Scientist: The target is a DUF4189 domain-containing protein from Gammaproteobacteria.

Target sequence: MKQGLLVVLLAVLTGAAHAGEERVYLLVQANLSGSNLAQAVFLYEPDITQLEVCEEARLKGIRERDWQRYHHIFMSHQMKGFTVERQYRCVLSDQPIDSWYDKAKYDYAYLIKVDADARMHLRQTTSMAQCTGALEKLPQVEREQSHCSKANQKLLAAQ

Starting minibinder: DFLDWLEILVDLDEDKEVQKEALKLGKKFVKKDGEFDYKGFLKALKKKGKKYEKLYKILKKILEKVFQ

Here is the predicted structure of the unmutated complex.
């Protein structure tokens, strides 16, 4: 006896591989107070897949001055003669970012946009000079959602 | 210490020689305790000549606000 209508539906379901799955990052932004200069850190934890869970972890980490292995990032110190202000934002991105390493040099310049839905987009520039030039050319709404930062993490290819 | 910020500050000029020389100069004004003598740095940067004038004007505006 013959069987055979099931195969067509399974082939359709198994062929849908989606690249660019969104990840939750904790964006740590350190601003040199009195300037528009910033450094950015992008923290990823595989167990944190939703913004609400990230927000709970963020608040716990700030209150306890601990984000698991990133304790020193939440430590705020008065610098002599200048101030660095830190901001922490849970964001979504489909751009994979390399793991953070605390001793890597801040060699990458990014124009960072975070929209009202907490969706982050990175555009790499060759310098902070190029980044600030690009930022100034944005429409006002987009410019208000964007800033230039140096980072020590590379954008990975979406493969 | 201010050294990491100095590396970002000099990246506000795209000329690689200007970046390299301004960074080398600015390192001399980072003190042992991490304090940065921004007035001394700006004075020395101005004295390096016309090639550094663009960066000097940019950094003067920033550093005067940062260290006010």

Colleague: All structures here, and all judgments of whether a substitution helps, harms or preserves binding, are computed rather than measured.

Scientist: The first trial is E35W. What does the binder's E35 touch, and what happens?

Colleague: It sits in a loop, against the target's K80. The predicted effect is neutral, so the starting design remains the current lead. Tryptophan rests on the same lysine and finds no other partner, which suggests the extra bulk adds little.

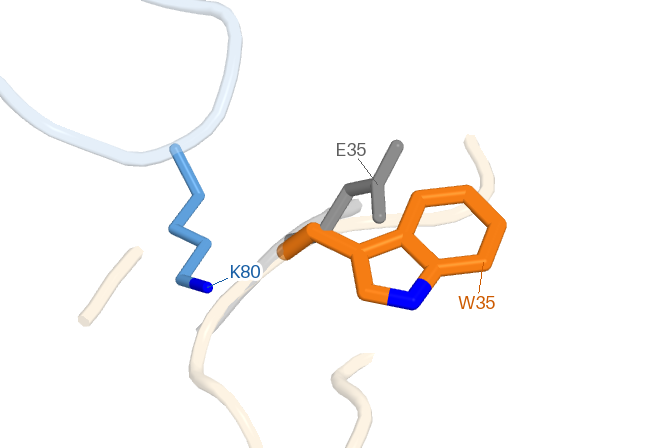
E35W beside the target's K80, with the old side chain gray, the new one orange and target residues blue. In every panel, a dashed line is a polar contact in that particular model; some don't hold up in repeat predictions, and the text doesn't count them.

Scientist: What about D11L, in the binder's first helix?

Colleague: D11 touches the target's S127 and M128, hydrogen-bonds to the backbones of M128 and A129, and forms a salt bridge with K150. The variant is expected to be a stronger binder and becomes the current lead. Leucine keeps only the M128 contact. Elsewhere, the binder's E14 gains the target's S127, while W5 and I8 lose the target's Q39 and L37, respectively. Nonpolar packing on methionine may be worth more than the polar bonds, since aspartate must shed water to make them.

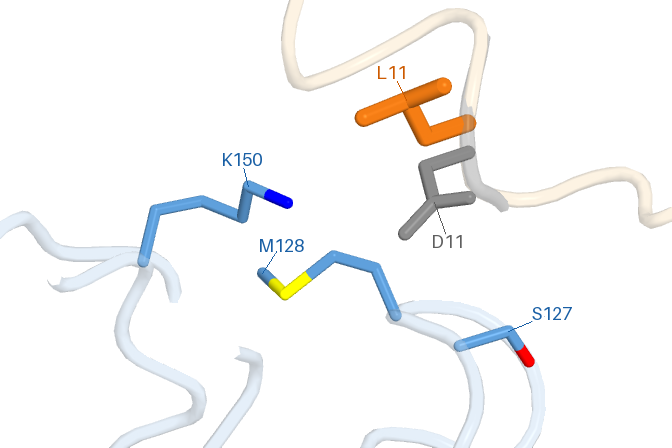
D11L with the target's S127, M128 and K150.

Scientist: How does D1S do on top of that?

Colleague: D1, at the binder's N-terminus, only grazes the target's H77, Q78 and F82. The substitution is computed to be favorable, so the current lead now carries D1S+D11L. Serine still brushes H77 and F82, and the binder's E14 loses the target's S127. These contacts don't explain the gain, though removing a negative charge may matter.

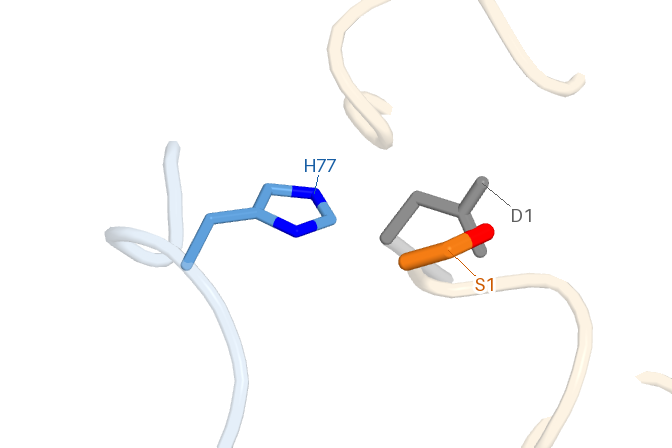
D1S near the target's H77.

Scientist: I8L swaps one isomer for another. Where does it sit?

Colleague: The binder's I8 is in the first helix, lying against the target's Q39 and K150. The predicted effect is strongly negative. Leucine keeps K150 but loses Q39. It branches farther from the backbone than isoleucine, so shape probably matters here as well as hydrophobicity.

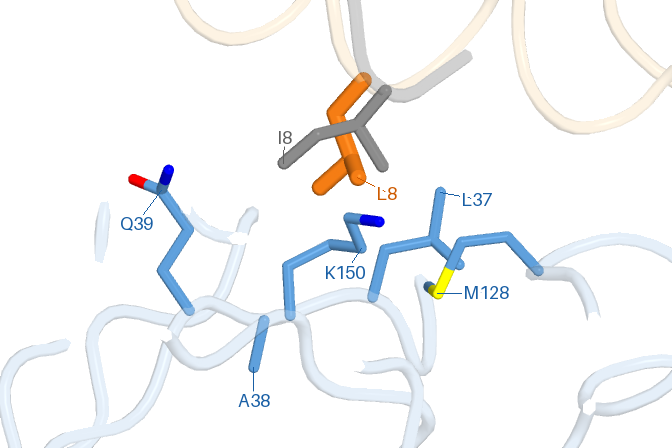
I8L among the target's L37, A38, Q39, M128 and K150.

Scientist: And W5R, in the same binder helix?

Colleague: W5 spreads over the target's strand residues A30, N31, L32, A38 and V84. With arginine, the design is expected to be a far weaker binder. No reliable bound arrangement emerges, so there are no new contacts to describe. A flexible, charged side chain is probably a poor replacement for a broad ring on this mostly nonpolar patch.

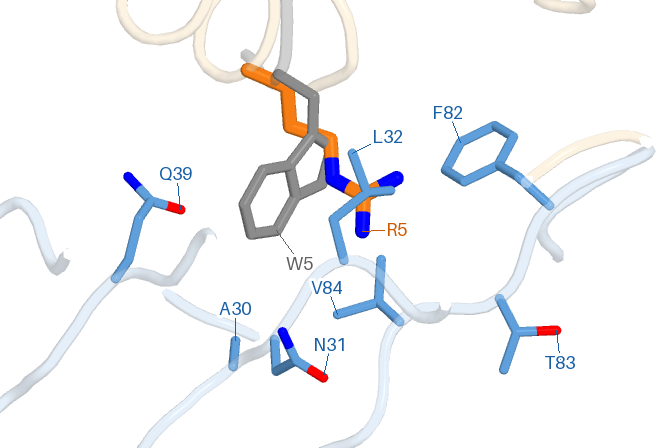
W5R overlaid on the current lead's pose, with target residues including A30, N31, L32 and V84.

Scientist: What does W5P do at that position?

Colleague: It removes the same ring from the target's strands, and is computed to be highly unfavorable. The binder shifts, with proline meeting the target's M79 and F82. The binder's F2 leaves the target's L32 and F82 for A30, Q39 and V41, and the binder's L9 loses the target's L37. Proline is likely too small to cover the patch, and it may also distort the helix.

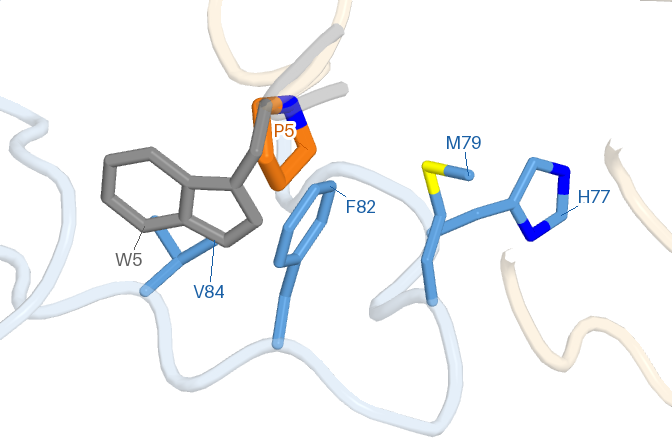
W5P near the target's H77, M79, F82 and V84, with the earlier binder overlaid on the variant's pose.

Scientist: How does L11V compare with the current lead?

Colleague: In that design, the binder's L11 touches the target's M128 and also K150, and its backbone hydrogen-bonds to that of A129. Valine has a negative predicted effect, so leucine stays. Only the M128 contact remains, although the binder's E14 picks up the target's S127. The shorter side chain may be unable to reach both methionine and lysine.

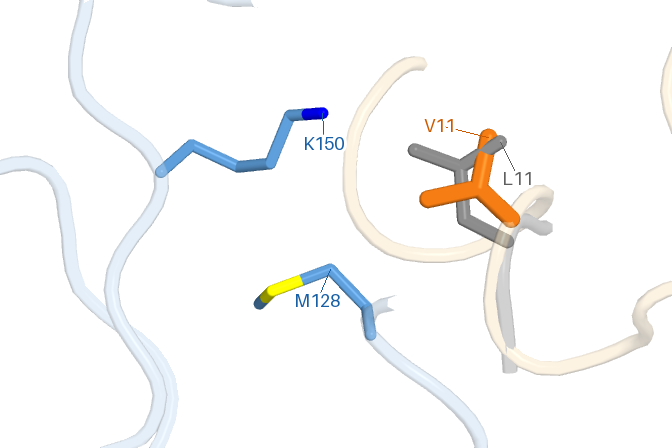
L11V with the target's M128 and K150.

Scientist: W5I puts an aliphatic side chain where the binder's tryptophan covers the target's strands. What follows?

Colleague: A much weaker binder is expected, and its placement on the target is uncertain. Taken with arginine and proline, this suggests that being nonpolar is not enough, and that the patch needs the wide, flat surface of tryptophan.

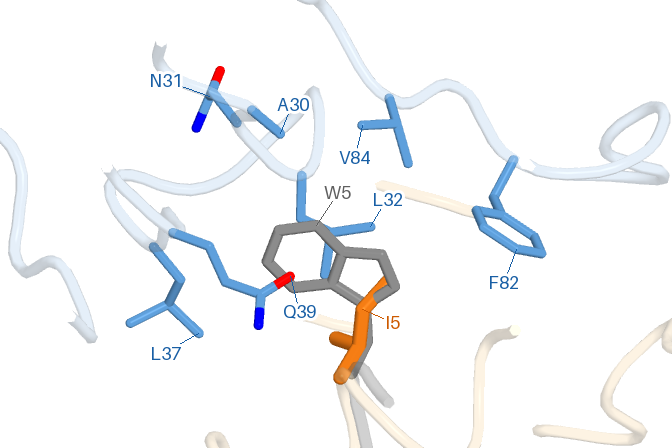
W5I superimposed on the current lead's pose, with target residues including A30, L32, L37 and V84.

Scientist: What about I8F, where the binder's isoleucine meets the target's Q39 and K150?

Colleague: That is computed to be very unfavorable, with no dependable model of the complex. The ring may be too bulky for the space. Since leucine also fares badly, the site seems to select for isoleucine's particular shape.

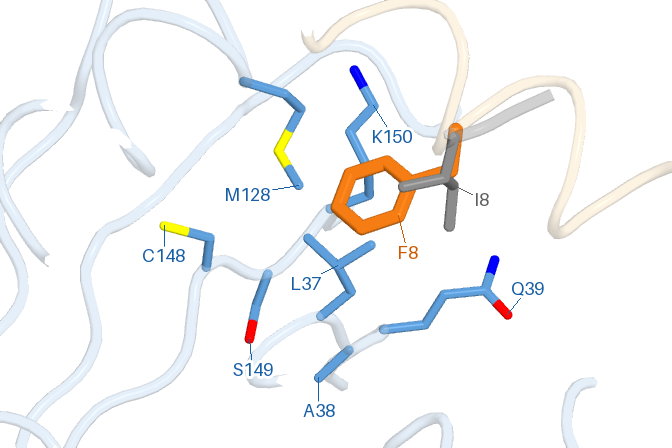
I8F placed in the current lead's pose, with target residues including L37, Q39, M128 and K150.

Scientist: Where does E14T fall?

Colleague: In the binder loop after the first helix, where E14 leans on A129 in a target helix. Its predicted effect is large and negative. Threonine makes only glancing contact with the target's S127 and A129. It may lack the reach of glutamate, whose charge could also suit the start of that helix.

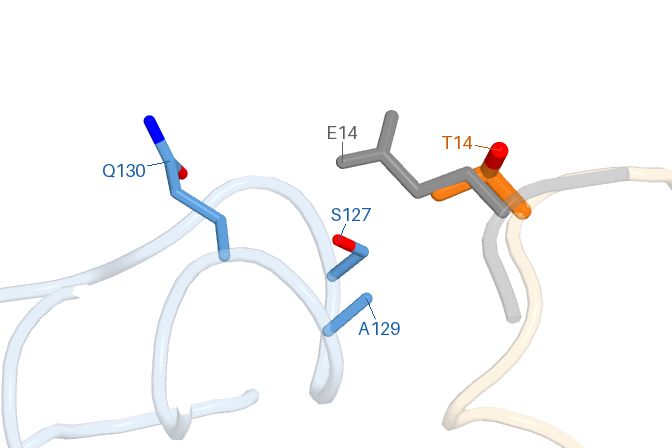
E14T beside the target's S127, A129 and Q130.

Scientist: L11I changes the binder leucine that contacts the target's M128, K150 and A129. How does it fare?

Colleague: The variant is expected to be a far weaker binder, and it cannot be placed on the target with confidence. Isoleucine, like valine, branches right beside the backbone, which may hinder both the helix and its approach to the target. Why it costs more than valine is unclear.

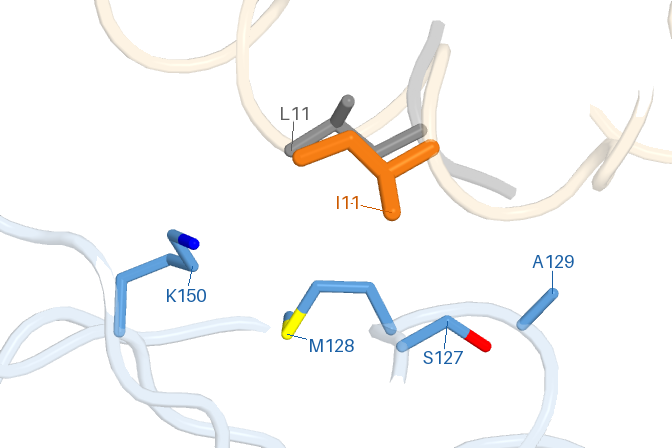
L11I overlaid on the current lead's pose, beside the target's S127, M128, A129 and K150.

Scientist: And E14H, replacing the binder glutamate that rests on the target's A129?

Colleague: Histidine is computed to be strongly unfavorable, leaving the binding geometry unresolved. Both it and threonine give up a flexible, negatively charged side chain, so either property could be what this position needs.

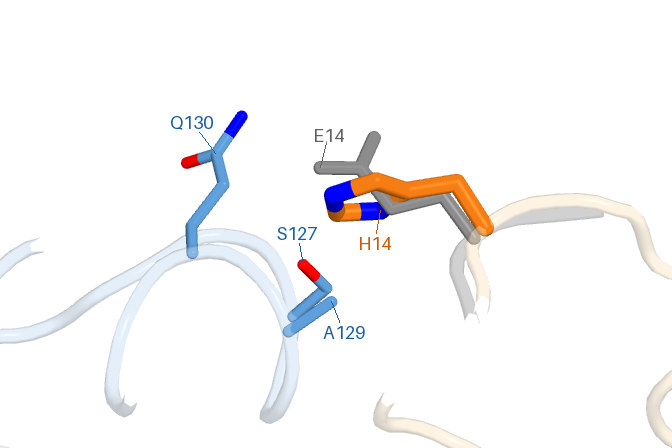
E14H set into the current lead's pose, near the target's S127, A129 and Q130.

Scientist: What does F2V change?

Colleague: F2 begins the binder's first helix and lies against the target's L32 and F82. The predicted effect is sharply negative. Valine merely skims the target's M75 and M79, and the binder moves. Its W5 gains the target's F82, but its L9, E35 and V66 lose the target's L37, K80 and G34, respectively. The phenylalanine ring probably helps hold the whole binder in position.

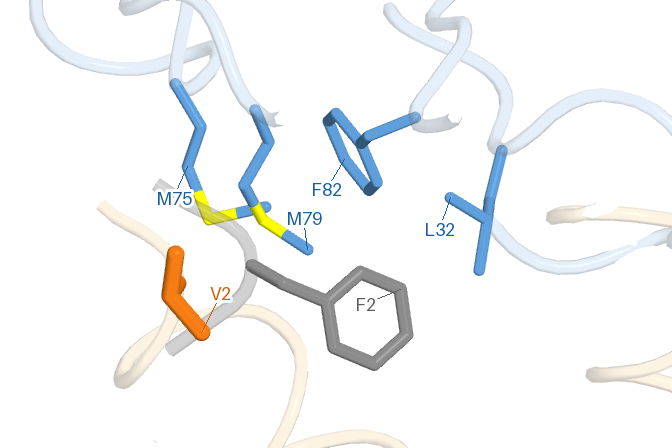
F2V with the target's L32, M75, M79 and F82.

Scientist: How about L12F, farther along that helix?

Colleague: The binder's L12 nestles against the target's L37 and M128. Phenylalanine there is expected to give a much weaker binder. No trustworthy pose is available to show why, but a larger, rigid ring may crowd a space that leucine already fills.

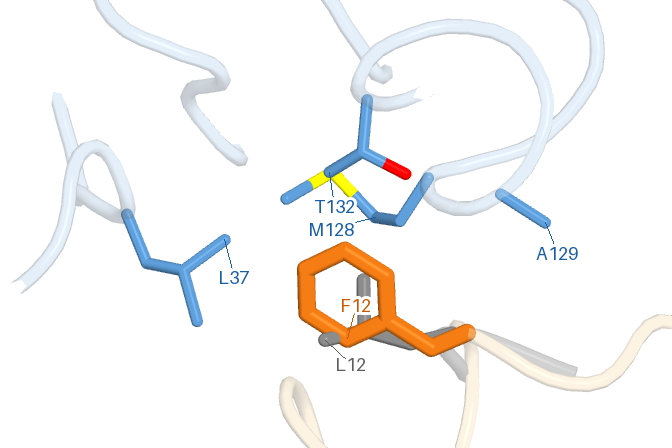
L12F superimposed on the current lead's pose, with the target's L37, M128, A129 and T132.

Scientist: What happens with G34K, at the binder's own G34?

Colleague: This loop glycine is just within reach of the target's F82. Lysine is computed to be unfavorable. It lightly touches the target's K80, while the binder's W5 gains the target's Q39 and the binder's F2 loses the target's L32. Repulsion between the lysines could be responsible, or the loop may need glycine's flexibility.

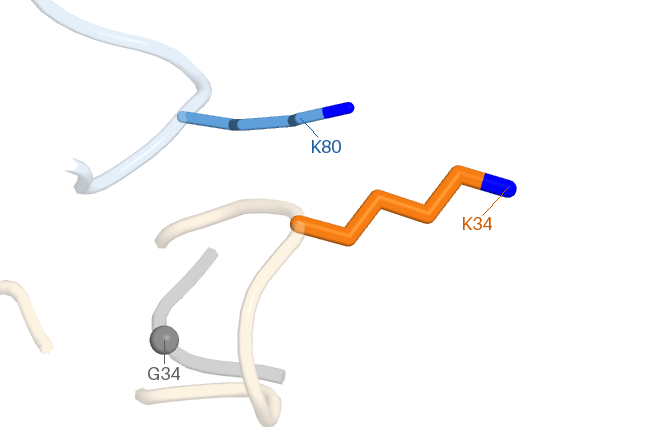
Binder substitution G34K near the target's K80, with the earlier binder overlaid on the variant's pose.

Scientist: L11D restores the binder's original aspartate, replacing the leucine against the target's M128 and K150. What does it do with S1 present?

Colleague: The predicted effect is negative. Aspartate regains the target's S127, the hydrogen bond to M128 and the salt bridge with K150, and keeps the backbone bond to A129. The binder's I8 also gains the target's L37 and M128. As with D11L, the likely lesson is that added contacts need not repay the cost of partly burying a charge.

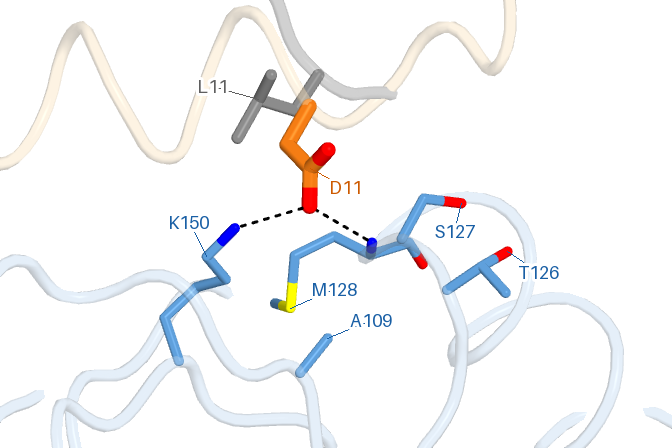
L11D with target residues including S127, M128 and K150.

Scientist: And V66L, in the binder's fourth helix?

Colleague: V66 sits against the target's L32 and G34. With leucine, a far weaker binder is expected, and no convincing complex is predicted. Because glycine has no side chain, valine lies close to the target's backbone, where there may be no room for an extra carbon.

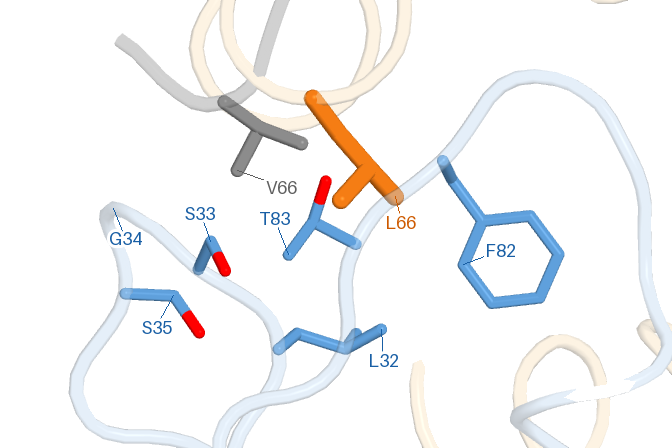
V66L placed in the current lead's pose, with target residues including L32, S33, G34 and F82.

Scientist: Which design comes out best overall?

Colleague: The one carrying D1S+D11L. It is expected to be a stronger binder than the starting design, and its interface is predicted with confidence.

Final sequence: SFLDWLEILVLLDEDKEVQKEALKLGKKFVKKDGEFDYKGFLKALKKKGKKYEKLYKILKKILEKVFQ

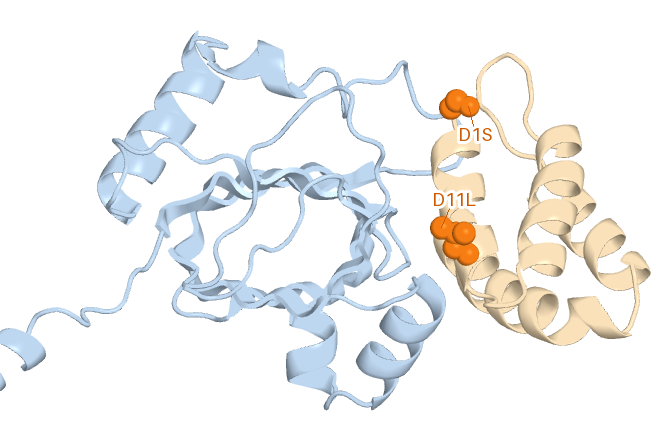
The final complex, with the target pale blue, the binder pale orange and the D1S+D11L side chains as orange spheres.

Scientist: So what does this target want from a binder?

Colleague: The predictions favor a closely fitted, nonpolar face on the binder's first helix. That means tryptophan at position 5 over the target's A30, N31, L32, A38 and V84, and phenylalanine at 2 against the target's L32 and F82. They also favor isoleucine at 8 against the target's Q39 and K150, and leucines at 11 and 12 around the target's M128. At 11, leucine is preferred even to a salt-bridging aspartate.

Around that face, they favor serine over aspartate at binder position 1, glutamate at 14, glycine over lysine at 34 and compact valine at 66. Position 35 accepts glutamate or tryptophan. The binder's L9, K65 and F67 also make contact, and its D33 forms a salt bridge with the target's K80, but no trial tests them.

The changes to avoid, by these predictions, are replacing the aromatic rings at 2 and 5, adding bulk at 8, 12 or 66, and moving the branch point at 8 or 11. Even a swap between leucine and isoleucine can carry a large computed cost on this surface.